# A nanobody on a STAS domain: reading the interface residue by residue

The target was a STAS domain-containing protein from an unclassified Streptomyces. STAS domains are best known from bacterial anti-sigma factor antagonists and from sulfate transporters. The binder was a nanobody, a single antibody domain that reaches its target mainly through three loops, CDR1 to CDR3. Residues are numbered sequentially along each chain, not by an antibody scheme.

Target sequence: MSAHVLVTYGSRQAVAQVTGELDIATAPRIRQALIGAVHRHGRVIIDLGRLEFCDCAGLSALIAAQNTARVHGTALAIRNIPPPLTRLLRCISHTLPIELPPRDVVPAHGLRVGSR

Starting nanobody: QVQLVESGGGVVQPGRSLRLSCAASGSTSSITEMGWYRQAPGKQRELVASIRVRDGSTNYADSVKGRFTISRDNSKNTMYLQMNSLKPEDTAVYYCYAISPFRISEEFALFIMYWGQGTQVTVSS

In silico complex, binder last:
């Protein structure tokens, strides 16, 4: 398996943990899984701590899930931004001014580490 | 971009109260939500309470509803969790969080969750 999503439903939020490679081959399936979580809960957290690779198709899947959540009235946020996604976002920032996540944003698992 | 520092944790007897504070600094003007997670030994992290910045609306886990109250002060840089009628099962490390947009382009942003370092709350006789 090159990628999968494990969704854990709690009383106040669903956590969708994405593992592996989120790319053009896996993005449609991952997008549908994330959208399924959006439809089943009013609050979804996408955990990218185990994401090993992400390209523009993968980023588009995340944006699509977030847009669906906005239309549905579901609160959605991303946690544990991993190095592969940080690298992609930095490439994009060469054409637009954006700030990168700070160095110590993350609890024990799935640290989101900036340039430190 | 957003830095969070928790305080107010400690050791208390069952039935007593504690007030946790979370101070936000950095790029705080775009924060859309703040709240608290907790993690007890051997358990997964769980959402305790959240407060939406725009309208102050709140949400609570069933296990704390009626006992805990989340609020923000008028300065909008500090969030509080008032924890009343504490029970041994409330023992955990409490983490403050904030959600803020990370803009990719004029049309798109990712909403990113930022965390504090955690503060220990222990309820025991």
């Amino acid at each position: 398996m090159s990628a999968h999503v494990l969704v854990t439903y709690g009383s106040r939020q669903a956590v969708a943990q994405v593992t592996g490679e989120l790319d053009i081959a896996t993005a449609p399936r991952i997008r549908q899984a994330l959208i399924g979580a959006v439809h089943r809960h009013g609050r979804v957290i996408i955990d990218l701590g185990r994401l090993e690779f992400c390209d523009c198709a993968g980023l588009s899947a995340l944006i699509a899930a977030q847009n669906t959540a906005r239309v549905h009235g579901t609160a959605l946020a991303i946690r544990n931004i991993p190095p592969p996604l940080t690298r992609l976002l930095r490439c994009i920032s060469h054409t637009l001014p954006i700030e990168l996540p700070p160095r110590d944003v993350v609890p024990a698992h799935g640290l989101r580490v900036g340039s430190r | 971009q957003v830095q969070l520092v928790e305080s107010g944790g400690g050791v208390v007897q069952p039935g007593r109260s504690l007030r946790l504070s979370c101070a936000a600094s950095g790029s705080t003007s775009s924060i859309t939500e703040m709240g608290w997670y907790r993690q007890a030994p051997g358990k997964q992290r769980e959402l305790v309470a959240s407060i939406r910045v725009r309208d102050g609306s709140t949400n609570y886990a069933d296990s704390v509803k009626g006992r805990f109250t989340i609020s923000r002060d008028n300065s909008k840089n500090t969030m509080y969790l008032q924890m009343n009628s504490l029970k041994p099962e409330d023992t955990a490390v409490y983490y403050c969080y904030a959600i803020s947009p990370f803009r990719i382009s004029e049309e798109f942003a990712l909403f990113i969750m930022y965390w504090g370092q955690g503060t220990q709350v222990t309820v025991s006789s």

In the starting model, the long CDR3 did most of the work. Its I104, F108, L110 and I112 lay on a greasy patch of the target that included L59, I63, I78, I81 and L89, while F102 packed against L89 and L100. The backbones of A109 and F111 hydrogen-bonded to target Q66, and F111 and M113 paired backbone to backbone with target I78, which lies in a strand. Charge held the other side: the nanobody's E33 (CDR1) and D62 (framework) formed salt bridges with target R43 and R12.

Everything here, from the structures to the effects of the substitutions, is a model's prediction, and no experiment has yet tested any of it.

## CDR3 along the I78 strand

The first mutant carried L110->H. In the starting design, L110 packed on target L59, I78 and L89, an entirely hydrophobic set of neighbors. The predicted effect was negative, and the starting design remained the incumbent. The model could not place this mutant reliably, so any new contacts are unknown. A likely reason is polarity: histidine is a poorer partner than leucine for a greasy surface.

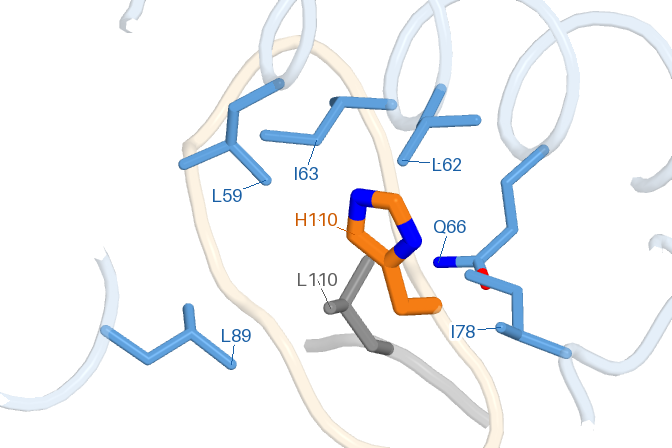
Close-up of L110->H laid onto the earlier design's pose, near target L59, L62, I63, Q66, I78 and L89, with the old side chain gray, the new one orange and the target's residues blue. Each close-up shows one of several predicted models, with close polar atoms joined by dashes; some don't hold up in repeat predictions, and the text doesn't count them.

The next substitution was I112->Y, two residues along. I112 sat against target I78 and I81, another purely aliphatic contact. Here too the predicted effect was negative, and the incumbent stayed. Again no trustworthy placement emerged. Tyrosine is larger than isoleucine and carries a polar hydroxyl, so it may simply have suited this spot less well.

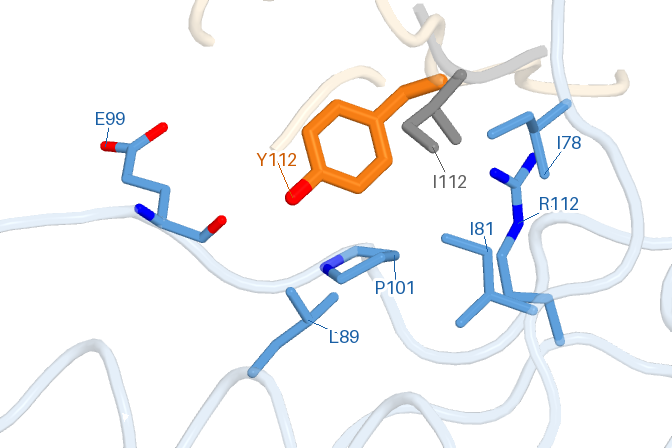
Close-up of I112->Y laid onto the earlier design's pose, near target I78, I81, L89, E99, P101 and R112.

Between those two positions, F111->N was tried. F111 packed on target Q66 and A77, and its backbone hydrogen-bonded to Q66 and I78. The predicted effect was strongly positive, and N111 was carried forward in a new incumbent. Both backbone links and the packing on Q66 and A77 survived, and the asparagine side chain added a hydrogen bond to the backbone of target L76. The smaller side chain probably fitted better here than the bulky phenylalanine.

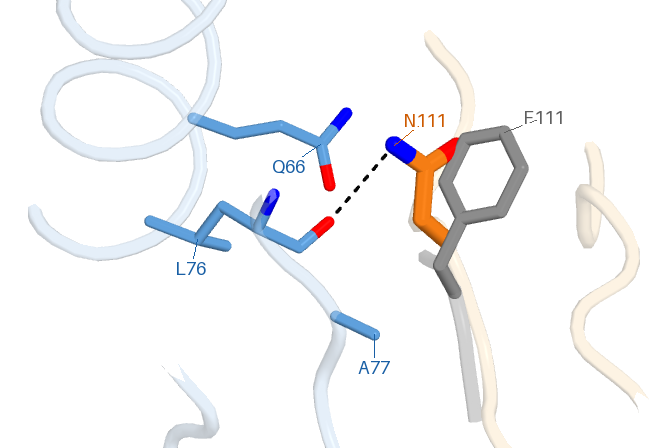
Close-up of F111->N beside target Q66, L76 and A77.

## CDR3, CDR2 and the R12 side

A triple mutant then combined Y97->E, L110->S and Y114->T. In the incumbent, Y97 hydrogen-bonded to target R43, L110 packed on target L59 and I78, and Y114 rested on target P101. The predicted effect was strongly negative, so all three substitutions were dropped. With no reliable pose, the damage cannot be assigned to one of them. Replacing leucine with small, polar serine would be expected to weaken the greasy contact, but this mutant does not isolate that change.

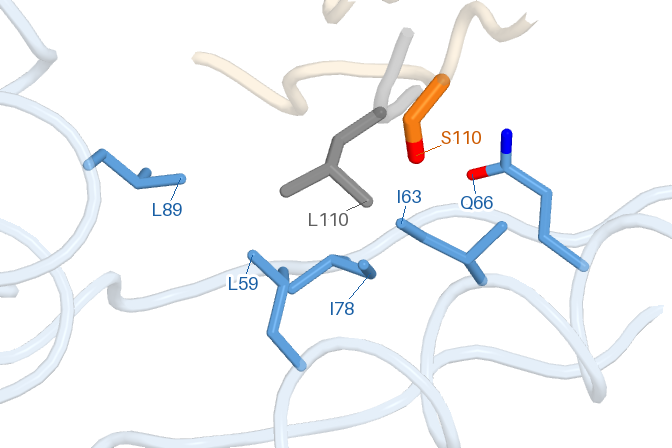
Close-up of L110->S laid onto the earlier design's pose, near target L59, I63, Q66, I78 and L89.

In CDR2, N59->K was tested alone. N59 made a hydrogen bond to target R12. The predicted effect was neutral, and the incumbent was kept. K59 held no lasting contact with the target, which is reasonable given that lysine and arginine are both positively charged. Elsewhere, the nanobody's S27 gained a hydrogen bond to target E99 and its I104 packed on target I92, which may have offset the loss.

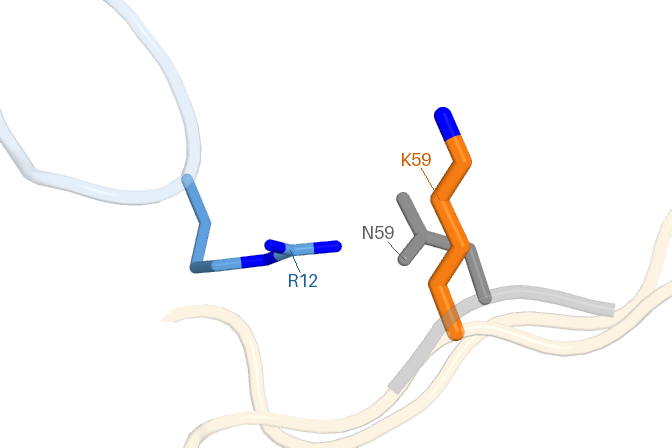
Close-up of N59->K near target R12.

P101->E altered a CDR3 residue of the nanobody that had no stable contact with the target. The predicted effect was neutral, and the incumbent stood. E101 made no stable contact either, which fits the small effect. The pose did shift: F102 moved its packing from target L100 to S93, and L110 gained target I63. N59 lost its hydrogen bond to target R12, while the nanobody's K65 no longer sat close to that like-charged arginine.

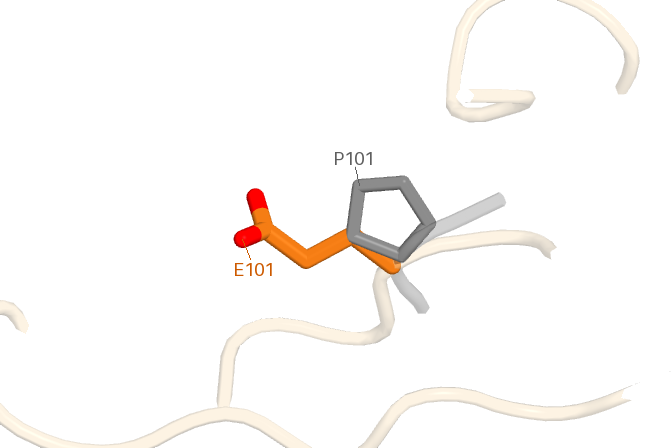
Close-up of P101->E, with no target residue close enough to be drawn.

## Between L59 and R43

L110->Y returned to the residue packed on target L59 and I78. The predicted effect was strongly negative, and L110 was retained. The model gave no dependable pose. Tyrosine offers plenty of hydrophobic surface, so polarity alone may not explain the result; its greater size is a plausible problem.

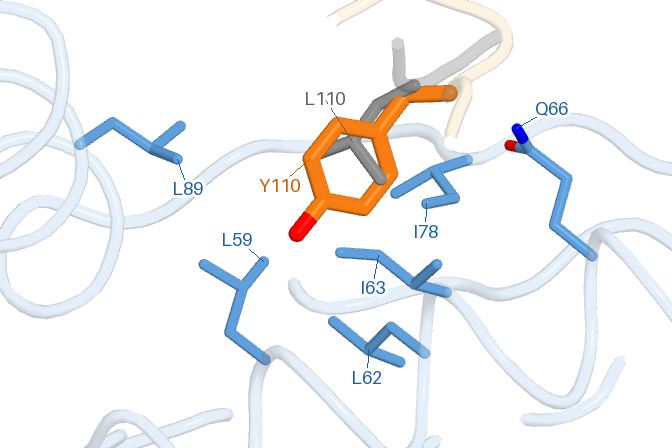
Close-up of L110->Y laid onto the earlier design's pose, near target L59, L62, I63, Q66, I78 and L89.

F102->S changed the CDR3 residue that packed on target L100. The predicted effect was negative, and F102 stayed. The serine made only glancing contact with target I98, E99 and L100. It is small and polar, so the likely cost was lost hydrophobic contact.

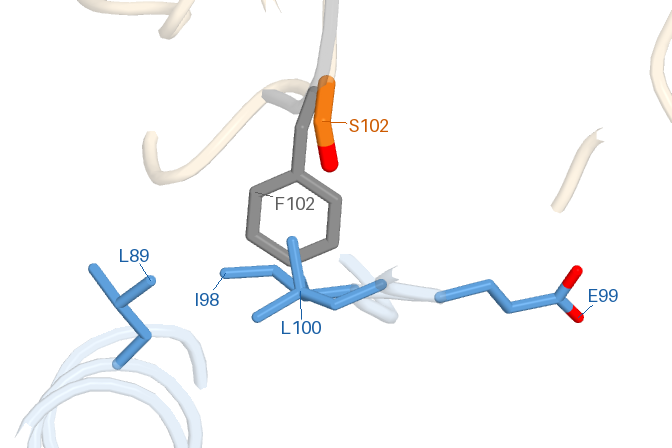
Close-up of F102->S near target L89, I98, E99 and L100.

In CDR1, E33->M removed the acid that formed a salt bridge with target R43. The predicted effect was strongly negative, and the glutamate was kept. No reliable pose came back, so what M33 did is unknown. The simplest inference is that uncharged methionine cannot replace glutamate's ionic partnership with arginine.

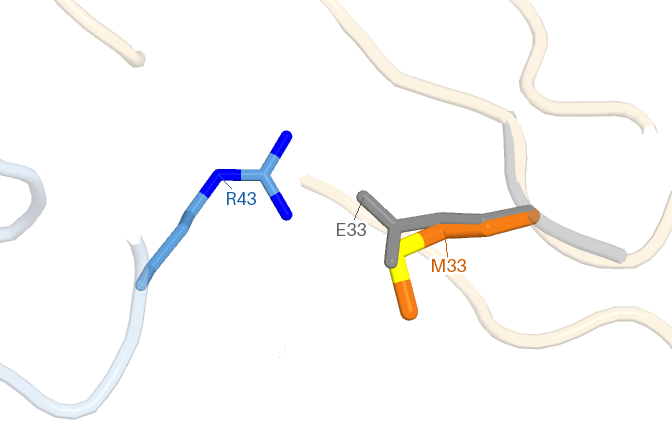
Close-up of E33->M laid onto the earlier design's pose, near target R43.

## CDR3 from Q66 to L100

Another triple mutant joined P101->E, F102->Y and N111->P. In the incumbent, the nanobody's P101 had no stable contact and F102 packed on target L100. N111 packed on target Q66 and A77, with backbone hydrogen bonds to Q66 and I78 and a side-chain hydrogen bond to the backbone of L76. The predicted effect was neutral, and none of the three was carried forward. The pose shifted. P111 kept its pairing with I78 and packed on Q66, L76 and A77, but lost the hydrogen bonds to Q66 and L76; A109 also lost its backbone bond to Q66. Y102 packed on target L89, L110 gained I63 and M113 gained A77. Gains and losses may have balanced, though the combination cannot show what each substitution contributed.

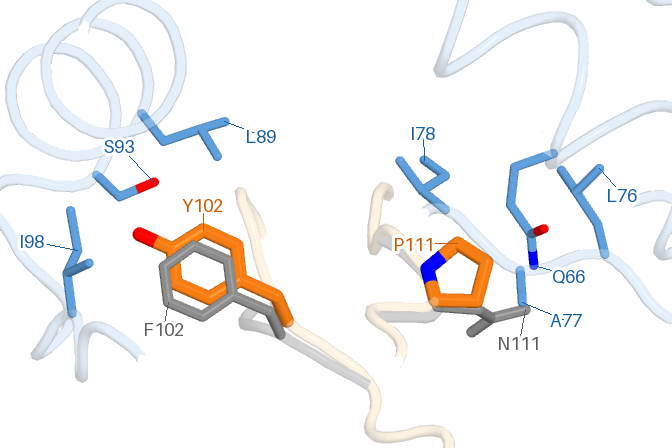
Close-up of N111->P and F102->Y near target Q66, L76, A77, I78, L89, S93 and I98.

L110->D put an acid where leucine packed on target L59 and I78. The predicted effect was strongly negative, and the incumbent held. The model settled on no trustworthy pose. A negative charge is poorly matched to an aliphatic surface, which probably accounts for the result.

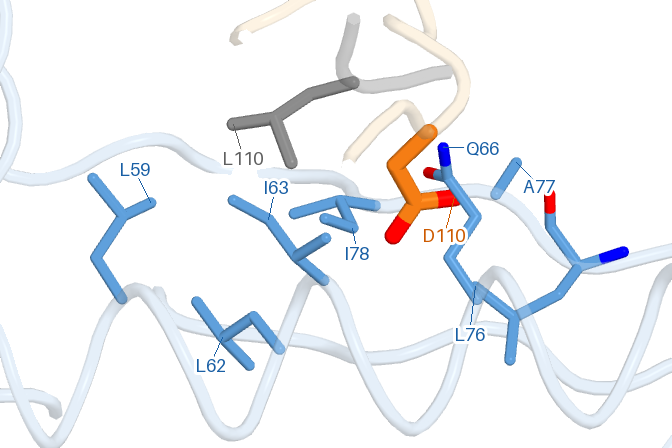
Close-up of L110->D laid onto the earlier design's pose, near target L59, L62, I63, Q66, L76, A77 and I78.

F102->Y was then examined by itself, against an incumbent in which F102 packed on target L100. The predicted effect was neutral, so F102 remained. Y102 spread over target L89, I98, E99, L100 and P101. That broader contact brought no predicted gain, and the contacts do not explain why. Tyrosine does keep the aromatic ring, which may be why nothing was lost.

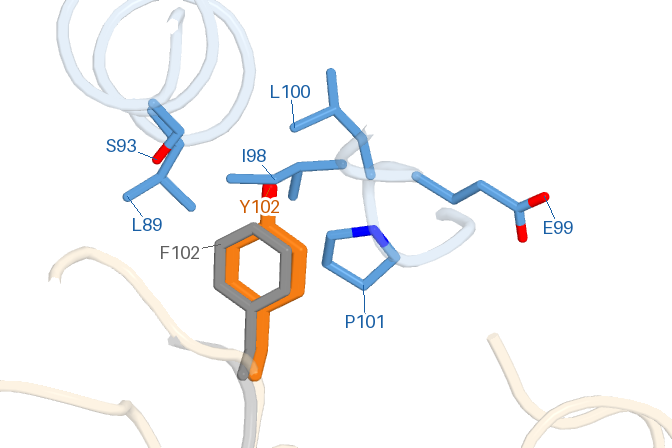
Close-up of F102->Y near target L89, S93, I98, E99, L100 and P101.

## CDR3 from I63 to R79

The next mutant combined F108->D, N111->F and M113->L. F108 packed on target I63, N111 made the contacts with Q66, L76, A77 and I78 already described, and M113 packed on target I45 and R79 while pairing through its backbone with I78. The predicted effect was strongly negative, and all three were discarded. There was no dependable pose to interpret. N111->F reversed the earlier F111->N, so a loss was to be expected from it, but the shares of the other two remain unknown.

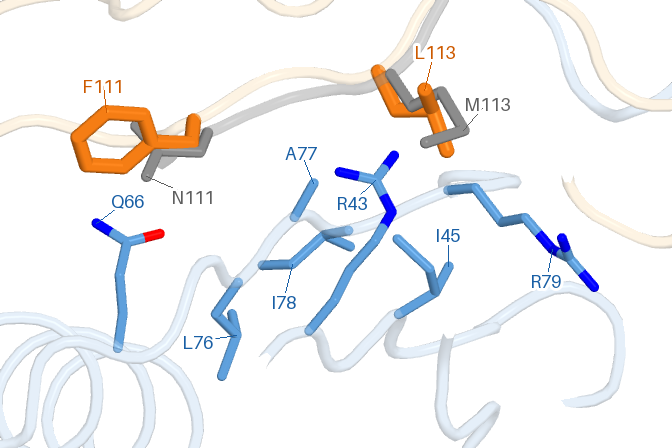
Close-up of N111->F and M113->L laid onto the earlier design's pose, near target R43, I45, Q66, L76, A77, I78 and R79.

N111->Y tested another aromatic residue at that position, this time alone. The predicted effect was negative, and N111 stayed. The pose shifted. Y111 kept its backbone hydrogen bonds to target Q66 and I78 and still packed on Q66, but lost the packing on A77 and the side-chain bond to the backbone of L76. Bulk is again the likely difficulty.

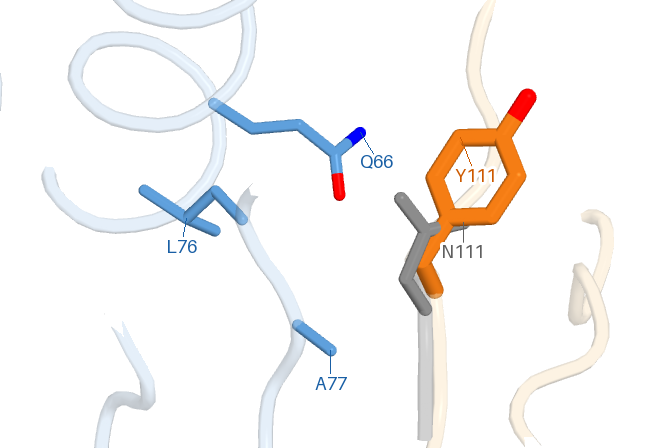
Close-up of N111->Y near target Q66, L76 and A77.

A further triple mutant brought together F102->L, F108->D and M113->E. Before the change, F102 packed on target L100, F108 on I63, and M113 on I45 and R79. The predicted effect was strongly positive, and all three substitutions entered the new incumbent. D108 still packed on I63 and added a hydrogen bond to target N67. E113 kept its backbone pairing with I78 and formed a salt bridge with target R79, a natural match of opposite charges. L102 made only light contact with L89. Nearby, Y37 gained a hydrogen bond to R79 and L110 gained packing on L62 and I63, while A109 lost its backbone bond to Q66. The new polar and charged contacts probably helped, but this mutant alone cannot divide the credit.

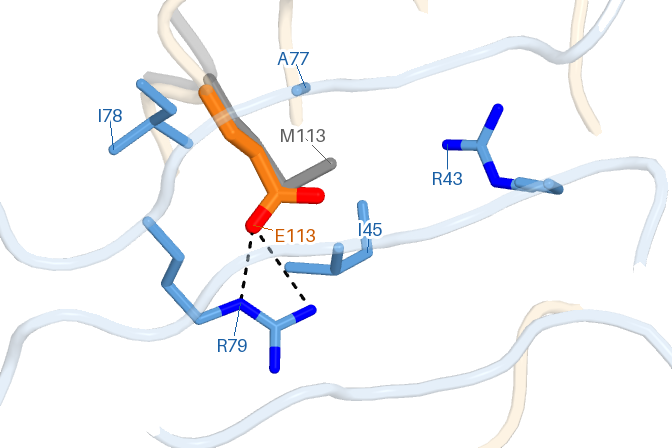
Close-up of M113->E near target R43, I45, A77, I78 and R79.

L102->F restored the original phenylalanine while leaving D108 and E113 in place. L102 had only brushed target L89. The predicted effect was neutral, and the incumbent, with L102, was kept. F102 packed on target L89, I98, E99, L100 and P101, and the nanobody's Q1 packed on P102, yet this added contact brought no predicted advantage. It follows that F102->L probably contributed little to the preceding gain, which more likely came from F108->D, M113->E or the two together.

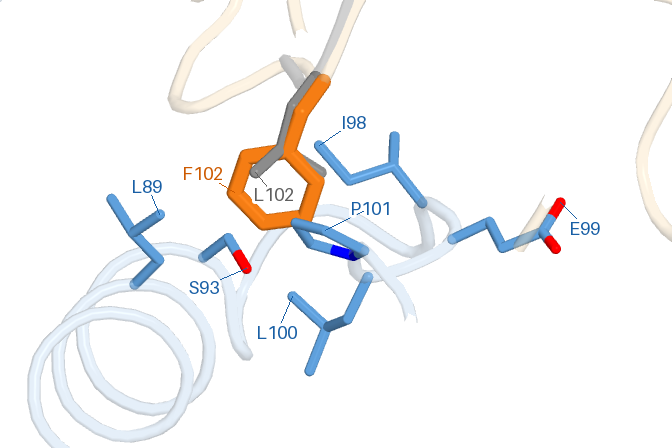
Close-up of L102->F near target L89, S93, I98, E99, L100 and P101.

The best design overall was therefore the starting nanobody with F102->L, F108->D, F111->N and M113->E. Its predicted improvement over the start was large, and its interface was modelled with confidence.

Final nanobody: QVQLVESGGGVVQPGRSLRLSCAASGSTSSITEMGWYRQAPGKQRELVASIRVRDGSTNYADSVKGRFTISRDNSKNTMYLQMNSLKPEDTAVYYCYAISPLRISEEDALNIEYWGQGTQVTVSS

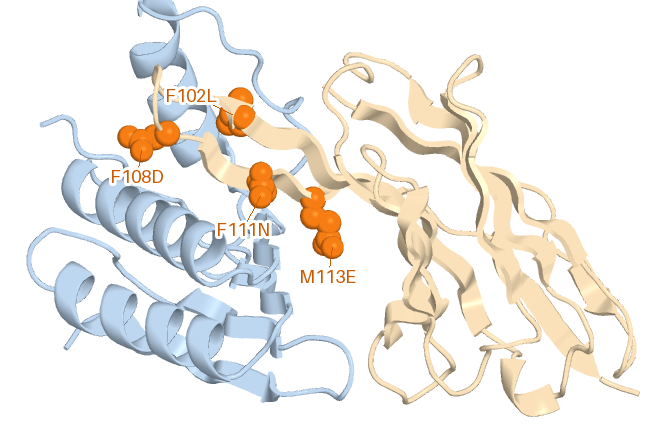
The whole final complex, with the target pale blue, the binder pale orange and the side chains that differ from the start shown as orange spheres.

## What this target wants from a binder

The predictions favor a greasy center with matched charges around it. At 110, leucine suits the target's L62, I63 and I78: histidine, tyrosine and aspartate each did worse alone, and serine failed within a combination. Position 112 favors isoleucine over tyrosine.

Position 111 favors a compact side chain. Asparagine was clearly better than phenylalanine and also better than tyrosine, while proline was tolerated, though only in company with other substitutions.

The target's arginines call for acids. E33 opposite R43 appears essential, at least compared with methionine. E113 opposite R79 is promising, as is D108 beside N67, but the two were gained together and neither was isolated. D108 also appeared in a failed combination, so its benefit may depend on its neighbors. D62 opposite R12 fits the same pattern but was never varied.

Position 102 accepts phenylalanine, tyrosine or leucine, whereas serine was unfavorable. Positions 59 and 101 seem permissive, since the single substitutions tried there were neutral. The main things to avoid are polar or oversized replacements for L110, aromatic bulk at 111 and loss of the acid at 33.